# Substitutions in a minibinder against a RelE/ParE family toxin

The target, a type II toxin-antitoxin system RelE/ParE family toxin from Pseudomonadota: MVRRKPVVRVQQVATLRLDAIFRYTRGRWGQPQAERYLKGLFKAAEGLLSHATPSRPIPAAFGIADGYFFRYQHHFVYCRTLANGDVGIVTVLHEKMHQIARFHDDFAAPR

The starting minibinder, 68 residues long: MFSKFFKSKKQEKKFNKAFDKFMKAQGKKSKKQPDEVEDEDGNKYFELTFKQMKFIFNFLKSFKKFLQ

The two are predicted to dock like this:
């Protein structure tokens, strides 16, 4: 009963939000801090696979299956479990910008 | 921050196509299965290292004029 080892994946368009975070952090605190911030964010997301990172389910009322989020410092990382067992980072929002409407917009990506 | 990243659907398709080509060209010359997974809503997900993310950020500079 051996499963494939799951990994963390990033939604293609979410790379745009990660880019914005990196550039903002770099501009404010320098490149080493920006690199540490993003490395830590990915490490925390990897902790979802081992259940080391505590997370909260996204309310089912948003119509998003297997959605979870967790806080990493000043951001909320929104994820879902993909059919192959991997964790998919859907988006990342600054703690001051996490509103219900933004959840719907980001999770309702075009099909 | 918002779900609409692009000014038009045409620009989004161009980005998706170029992104796929960029990911395939990322020094992975040997036969590799496609590295994307789709969710139930059709969104595409890629396994990315932090090092690859830095290359992606440089790639994204090429598409700033397509973004909102």
């Amino acid at each position: 009963m051996v499963r494939r080892k799951p990994v963390v994946r990033v939604q293609q368009v979410a790379t745009l939000r990660l880019d914005a975070i990196f550039r903002y952090t770099r501009g404010r605190w320098g490149q080493p801090q920006a690199e540490r911030y993003l490395k830590g964010l990915f490490k925390a997301a990897e902790g979802l696979l081992s259940h080391a990172t505590p997370s909260r389910p996204i309310p089912a009322a948003f119509g998003i299956a297997d959605g979870y989020f967790f806080r990493y410092q000043h951001h909320f990382v929104y994820c879902r479990t993909l059919a192959n067992g991997d964790v998919g980072i859907v988006t990342v929002l600054h703690e001051k910008m996490h509103q219900i409407a933004r959840f719907h917009d980001d999770f309702a990506a075009p099909r | 921050m918002f779900s609409k990243f692009f000014k038009s659907k045409k620009q989004e398709k161009k980005f998706n196509k170029a992104f796929d080509k960029f990911m395939k060209a990322q020094g992975k010359k040997s036969k590799k299965q496609p590295d994307e997974v789709e969710d139930e809503d059709g969104n595409k997900y890629f396994e990315l290292t932090f090092k690859q993310m830095k290359f992606i950020f440089n790639f994204l500079k090429s598409f700033k004029k397509f973004l909102q």

The site centered on a target strand, Val7 to Gln11, which paired with the binder's second strand. Binder Tyr45 lay across it and reached target Leu82 and Gly88, while binder Asp39 and Asp41 formed salt bridges with target Arg80. The binder's first helix met target Gln12, and its second helix and nearby loops covered a helical surface including target Leu16, Phe22, Leu38 and Phe42.

Nothing was measured in a lab: every structure and outcome here was computed. Each candidate was built on the best design so far, the incumbent, and compared with it. Residues belong to the binder unless marked as the target's.

## p.Asn16Asp + p.Phe57Arg

Predicted binding improved, and this pair was carried forward. Asp16, in the first helix, kept asparagine's hydrogen bond to target Gln12. In the second helix, Phe57 had touched target Leu18, Asp19, Phe22 and Leu38, whereas Arg57 retained only target Phe22. Arginine may suit the acidic neighborhood, and Leu48 gained a backbone hydrogen bond with target Val8, but neither substitution can be credited alone.

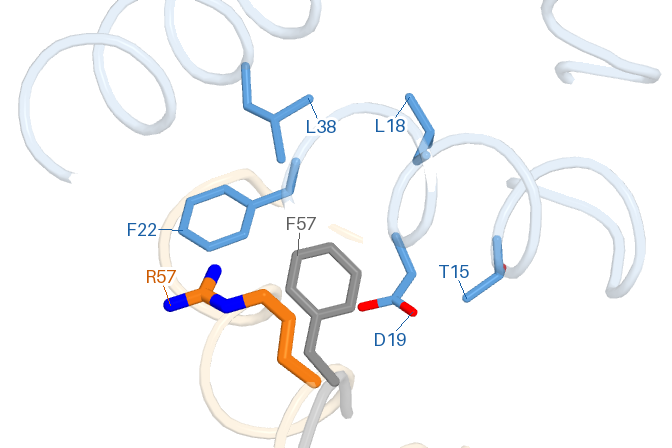
Position 57 in p.Phe57Arg, old side chain gray and new orange, with target Leu18, Asp19, Phe22 and Leu38 in blue. Here and below, any dashes link polar atoms that lie close in one sampled model; the text counts only contacts that most of the models share.

## p.Asp41Trp + p.Lys44Gln + p.Tyr45Lys

This candidate was far less likely to bind, by the model, which could not place it reliably. Tryptophan removed the charge that had paired with target Arg80, and lysine replaced the ring lying across the target strand. Either loss could have mattered more than that of Lys44, which had only grazed the target.

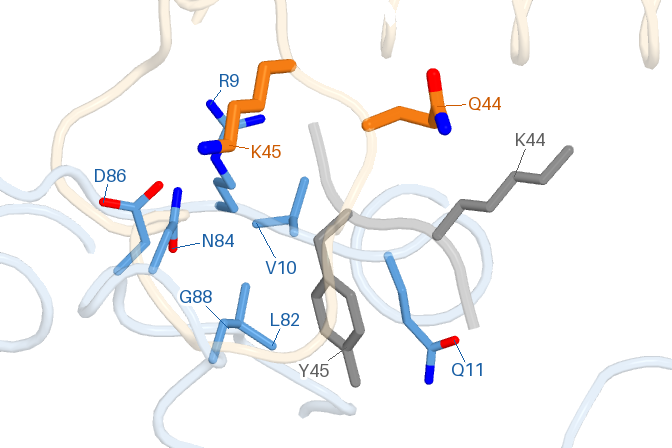
The p.Tyr45Lys + p.Lys44Gln sites, laid onto the incumbent's pose, near target Arg9, Gln11 and Leu82.

## p.Glu36Asn + p.Glu47Arg + p.Phe50Met

Predicted binding was essentially unchanged, so the incumbent stayed. Although the binder shifted, Met50 kept phenylalanine's contacts with target Leu38, Lys39 and Phe42, losing target Glu35. Another hydrophobic side chain could apparently serve in this loop. Position 47 still rested on target Val7 despite its reversed charge, and position 36 remained peripheral.

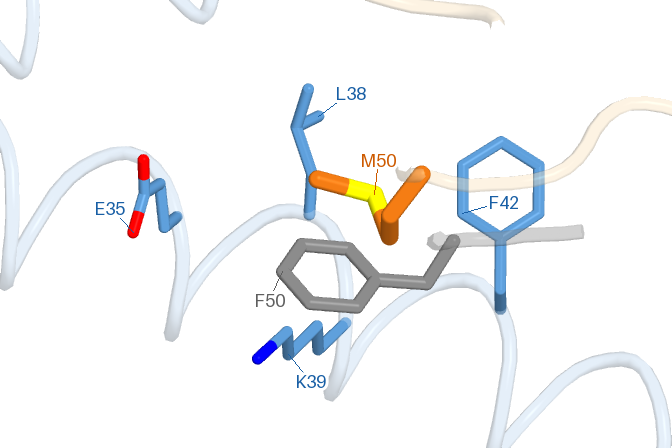
The p.Phe50Met site with target Glu35, Leu38, Lys39 and Phe42.

## p.Asn43Asp + p.Tyr45His + p.Leu48Tyr

The result was expected to be a much weaker binder and had no dependable pose. Asn43 had rested against target Gln11, and Leu48 against target Val10 and Phe42. A smaller, more polar ring at 45 or extra bulk at 48 may have disturbed the strand pairing.

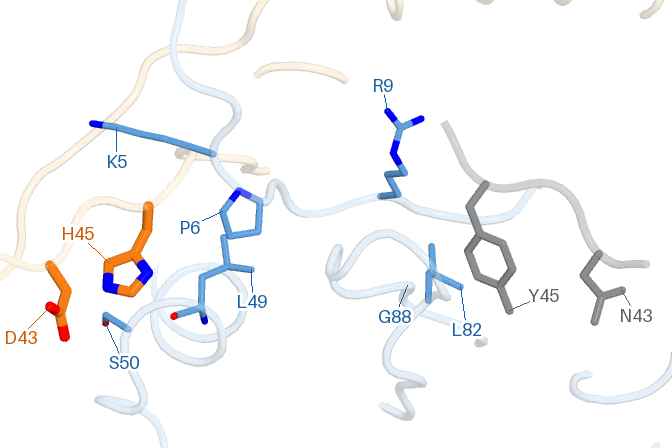
The p.Tyr45His + p.Asn43Asp sites, overlaid on the incumbent's pose, with target Arg9, Leu82 and Gly88.

## p.Phe5Met + p.Tyr45Phe + p.Phe50Lys

Predicted binding was sharply reduced, and no convincing complex emerged. Phenylalanine at 45 removed only a hydroxyl, but that need not have been the cause. Lys50 put a charge where a ring had met target Leu38 and Phe42, and Met5 replaced the ring on target Val13, Leu16 and Arg17.

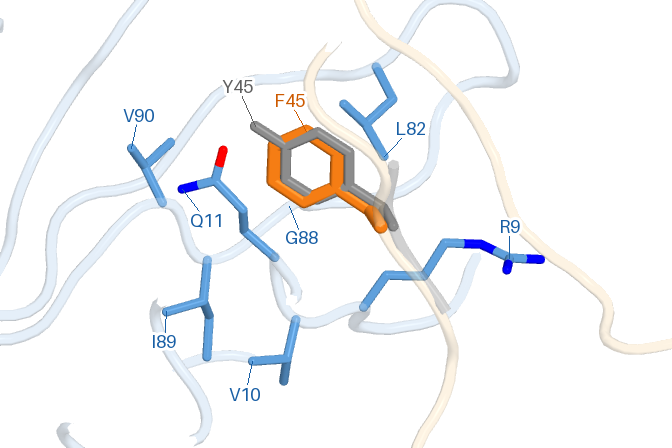
The p.Tyr45Phe site among target Arg9, Gln11, Leu82, Gly88 and Val90.

## p.Phe5Arg + p.Glu47Asp + p.Leu60Asn

This combination was computed to be unfavorable. Arg5 kept target Val13 but lost target Leu16 and Arg17, and position 47 moved from target Val7 to target Arg9. In the second helix, Asn60 gave up leucine's contact with target Asp19 and hydrogen-bonded to target Thr15. The new polar contacts perhaps failed to repay the lost hydrophobic packing.

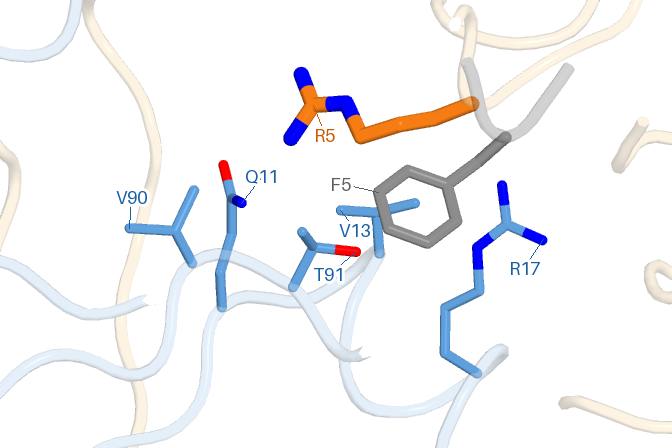
The p.Phe5Arg site with target Val13 and Arg17, the incumbent laid onto the new pose.

## p.Phe19Ala + p.Lys32Arg + p.Gln33Asn

By the model, binding became much less likely, with no trustworthy placement. Loop residues Lys32 and Gln33 had only brushed the target, whereas Phe19 had pressed against target Gln12 and Thr15 from the first helix. Trimming that ring to a methyl group was the likeliest cause, though it was not tested alone.

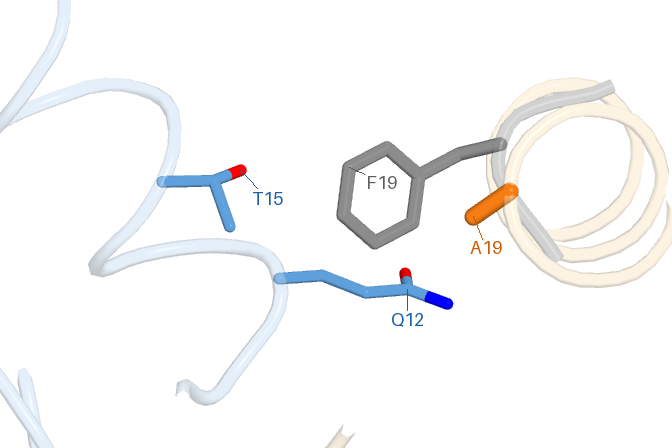
The p.Phe19Ala site beside target Gln12 and Thr15.

## p.Lys32Ile + p.Asp41Asn + p.Lys54Leu

Predicted binding was far weaker. Ile32 made no lasting contact, and Asn41 lost the salt bridge to target Arg80, although Glu40 took it up. Leu54 newly reached target Phe22. Hydrogen bonds from Tyr45 to target Arg9 and from Leu48 to target Val8 disappeared, suggesting looser strand pairing, but the contacts did not fully explain so large a drop.

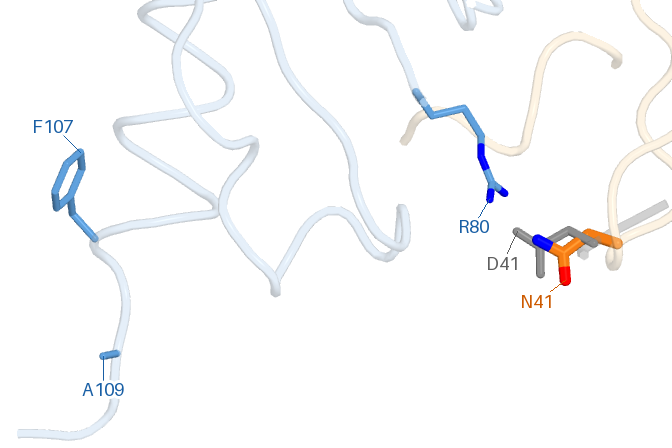
The p.Asp41Asn site with target Arg80, Phe107 and Ala109.

## p.Pro34Leu + p.Asp41Asn + p.Arg57Leu

These substitutions reduced predicted binding. Position 34 lost its backbone hydrogen bond to target Arg9 and position 41 its salt bridge to target Arg80, with Asp35 and Glu40 stepping in. Leu57 kept target Phe22 and added target Asp19. Losses elsewhere, including Phe50's contact with target Phe42, may have contributed.

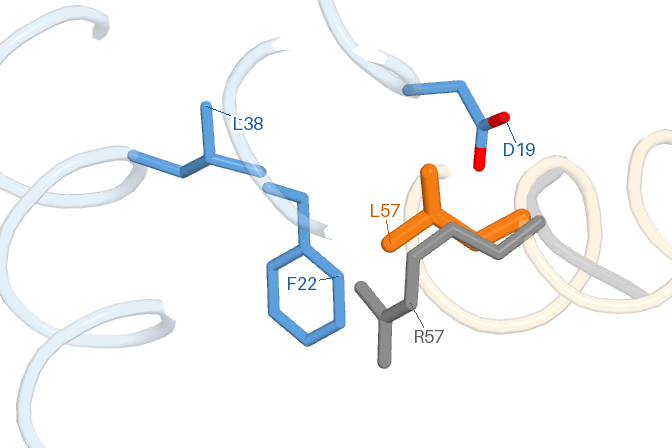
The p.Arg57Leu site facing target Asp19, Phe22 and Leu38.

## p.Phe2Ala + p.Ser3Leu

This candidate was expected to be a weaker binder. Neither original residue had held a steady contact, but Leu3 found target Phe62 and Ile64 in a shifted pose. Meanwhile Phe5 left target Leu16 and Arg17, so the new hydrophobic contact may have come at the expense of a more useful one.

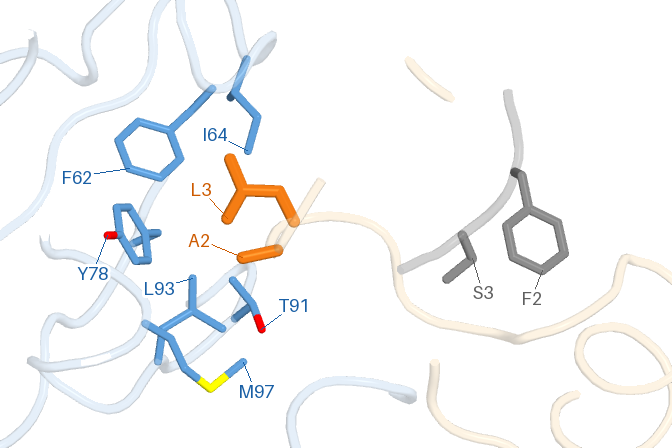
The p.Ser3Leu + p.Phe2Ala sites with target Phe62 and Ile64, the incumbent laid onto the new pose.

## p.Phe6His + p.Asn43Val + p.Tyr45His

The trio was computed to be highly unfavorable, leaving the binder's position uncertain. Phe6 had covered target Leu16, and Asn43 had touched target Gln11. Histidine offers less nonpolar surface than either ring it replaced, which plausibly weakened packing on both the target helix and strand.

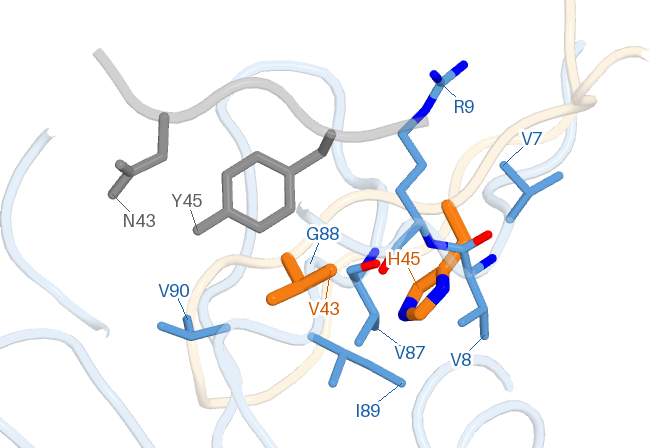
The p.Tyr45His + p.Asn43Val sites, superposed on the incumbent's pose, near target Arg9, Gly88 and Val90.

## p.Lys32Glu + p.Pro34Leu + p.Tyr45Lys

Predicted binding was greatly reduced, with no reliable docking. Lys32 had skimmed target Arg4, and Pro34's backbone had bonded to target Arg9. A flexible, charged lysine probably could not reproduce Tyr45's broad packing, although the loop substitutions may have shared the blame.

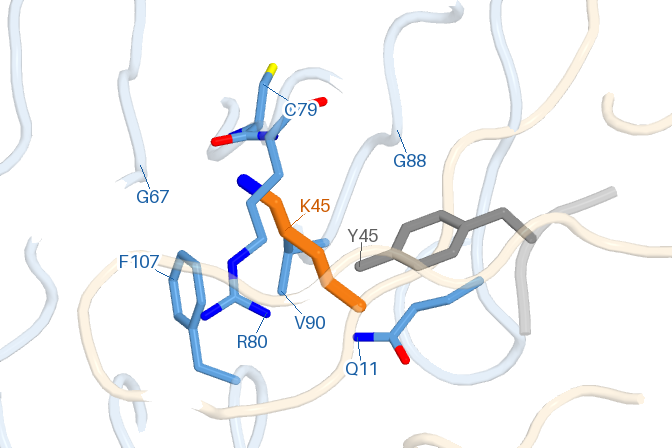
The p.Tyr45Lys site, laid onto the incumbent's pose, with target Gln11, Arg80, Gly88 and Val90.

## p.Lys4Glu + p.Leu48Ile

By the model, this candidate was about as likely to bind as the incumbent, which stayed. Glu4 gained a salt bridge to target Arg17. Ile48 preserved leucine's packing on target Val10 and Phe42 but lost the backbone bond with target Val8. Gains and losses may have canceled.

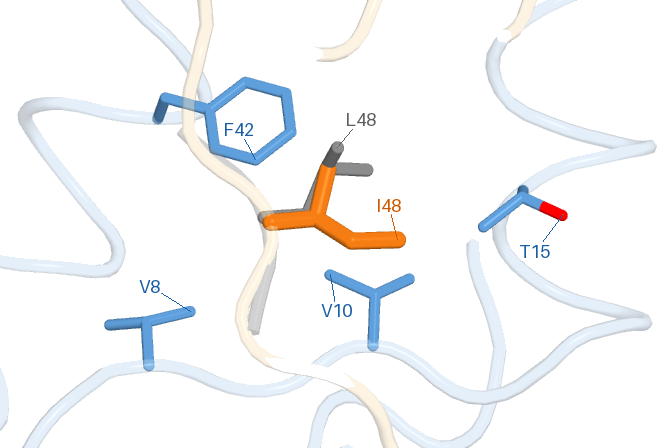
The p.Leu48Ile site with target Val8, Val10, Thr15 and Phe42.

## p.Lys4Arg + p.Glu47Asn

Here predicted binding was weaker. Arg4, like lysine, found no stable partner. Glu47 had leaned on target Val7, while the shorter Asn47 only grazed the strand. Neighboring Leu48 lost its hold on target Val8 and Phe42, suggesting that this end of the pairing had loosened.

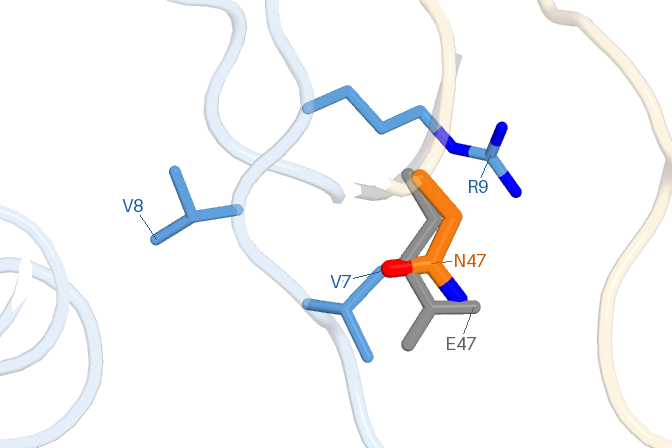
The p.Glu47Asn site alongside target Val7, Val8 and Arg9.

## p.Met1Ser + p.Asp41Asn + p.Phe46Tyr

This candidate was expected to be a stronger binder and became the incumbent. Position 1 remained marginal, and Tyr46 kept the backbone pairing with target Val10. Asn41 lay loosely near target Phe107 while Glu40 took over the salt bridge to target Arg80. That handover had also occurred in unfavorable candidates, so the contacts left the gain unexplained.

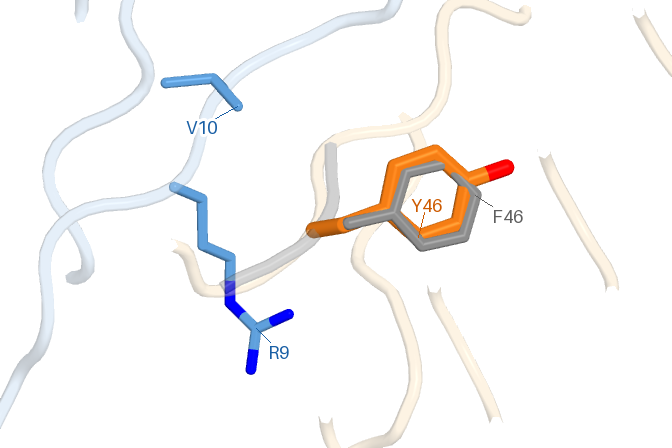
The p.Phe46Tyr site next to target Arg9 and Val10.

## p.Lys32Leu + p.Lys44Ala + p.Leu48Phe

The set was computed to be roughly neutral and was not kept. Phe48 reproduced leucine's backbone bond with target Val8 and its packing on target Val10 and Phe42, implying room for a larger hydrophobic group. Both lysines had made only glancing contact, so there was probably little to lose.

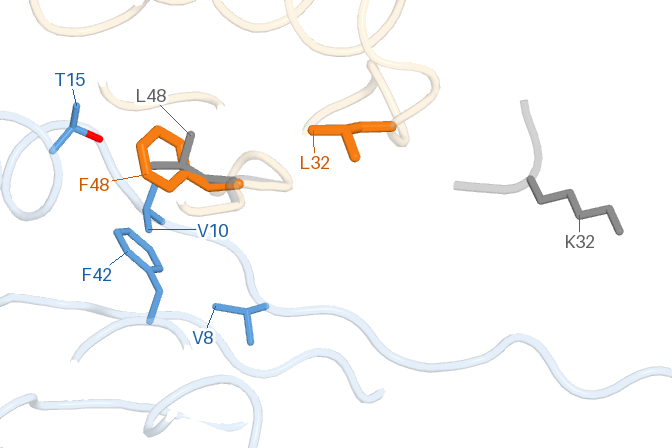
The p.Leu48Phe + p.Lys32Leu sites, with target Val8, Val10, Thr15 and Phe42.

## p.Phe19Tyr + p.Glu36Pro + p.Thr49Asn

Predicted binding was stronger, and all three substitutions were carried forward. Tyr19 kept the ring's packing on target Gln12 and Thr15 and added a hydrogen bond to that threonine, a plausible source of the gain. Positions 36 and 49 still hardly met the target, but proline may have reshaped its loop, where Gln33 and Asp35 gained hydrogen bonds to target Arg9.

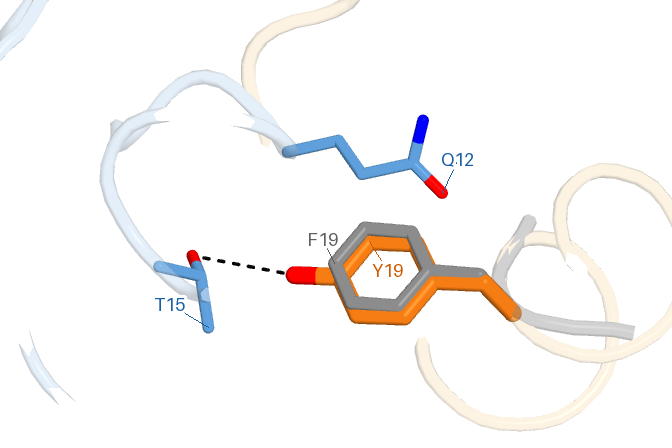
The p.Phe19Tyr site beside target Gln12 and Thr15.

## p.Glu12Pro + p.Asp16Ala + p.Arg57Leu

The model made this candidate far less likely to bind. Glu12 and Asp16 had both formed salt bridges with target Arg111, which neither replacement could do, and proline may also have distorted the first helix. Leu57 still met target Phe22, but the pose shifted, and Phe5 and Phe6 left target Leu16.

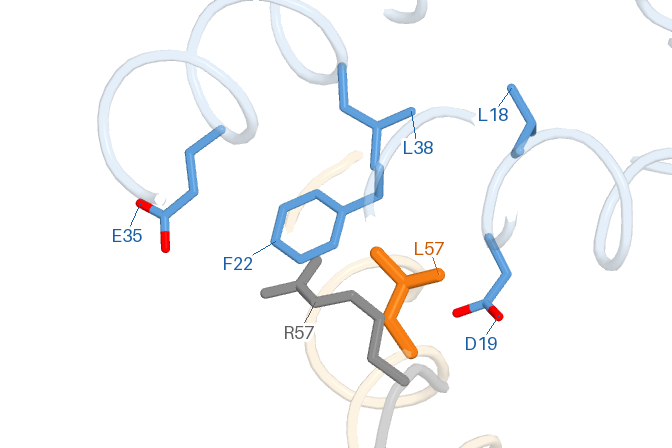
The p.Arg57Leu site with target Leu18, Asp19, Phe22 and Leu38.

## The final design and what the target wants

The best design overall came from the p.Phe19Tyr + p.Glu36Pro + p.Thr49Asn candidate: SFSKFFKSKKQEKKFDKAYDKFMKAQGKKSKKQPDPVEDENGNKYYELNFKQMKFIRNFLKSFKKFLQ

It also carried p.Asn16Asp + p.Phe57Arg and p.Met1Ser + p.Asp41Asn + p.Phe46Tyr. Its interface was modelled with confidence, and predicted binding was far stronger than at the start.

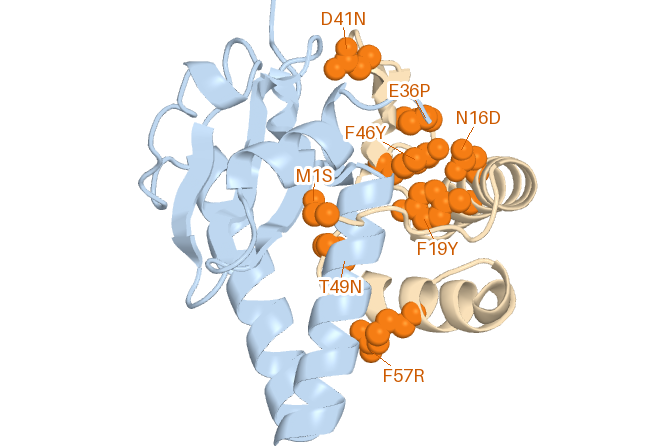
The final complex, target pale blue and binder pale orange, with side chains that differ from the start as orange spheres.

Because substitutions always came in groups, single-position lessons are inferences. The predictions favored a binder strand paired with target Val8 and Val10, with tyrosine at 45 reaching target Leu82, Gly88 and Val90. Every candidate that replaced this tyrosine, even with phenylalanine, lacked a reliable pose.

Around that strand, they favored hydrophobic side chains at 5, 6 and 60 over target Leu16, and at 48, 50 and 53 around target Phe42. Isoleucine or phenylalanine at 48 and methionine at 50 were tolerated. The preferred design also had tyrosine at 19 against target Thr15, arginine at 57 beside target Phe22, and acids at 12 and 16 for target Arg111 and at 39 and 40 for target Arg80.

The predictions argued against replacing Tyr45, shrinking the ring at 19, making the hydrophobic anchors polar, or trading the first helix's acids for proline and alanine.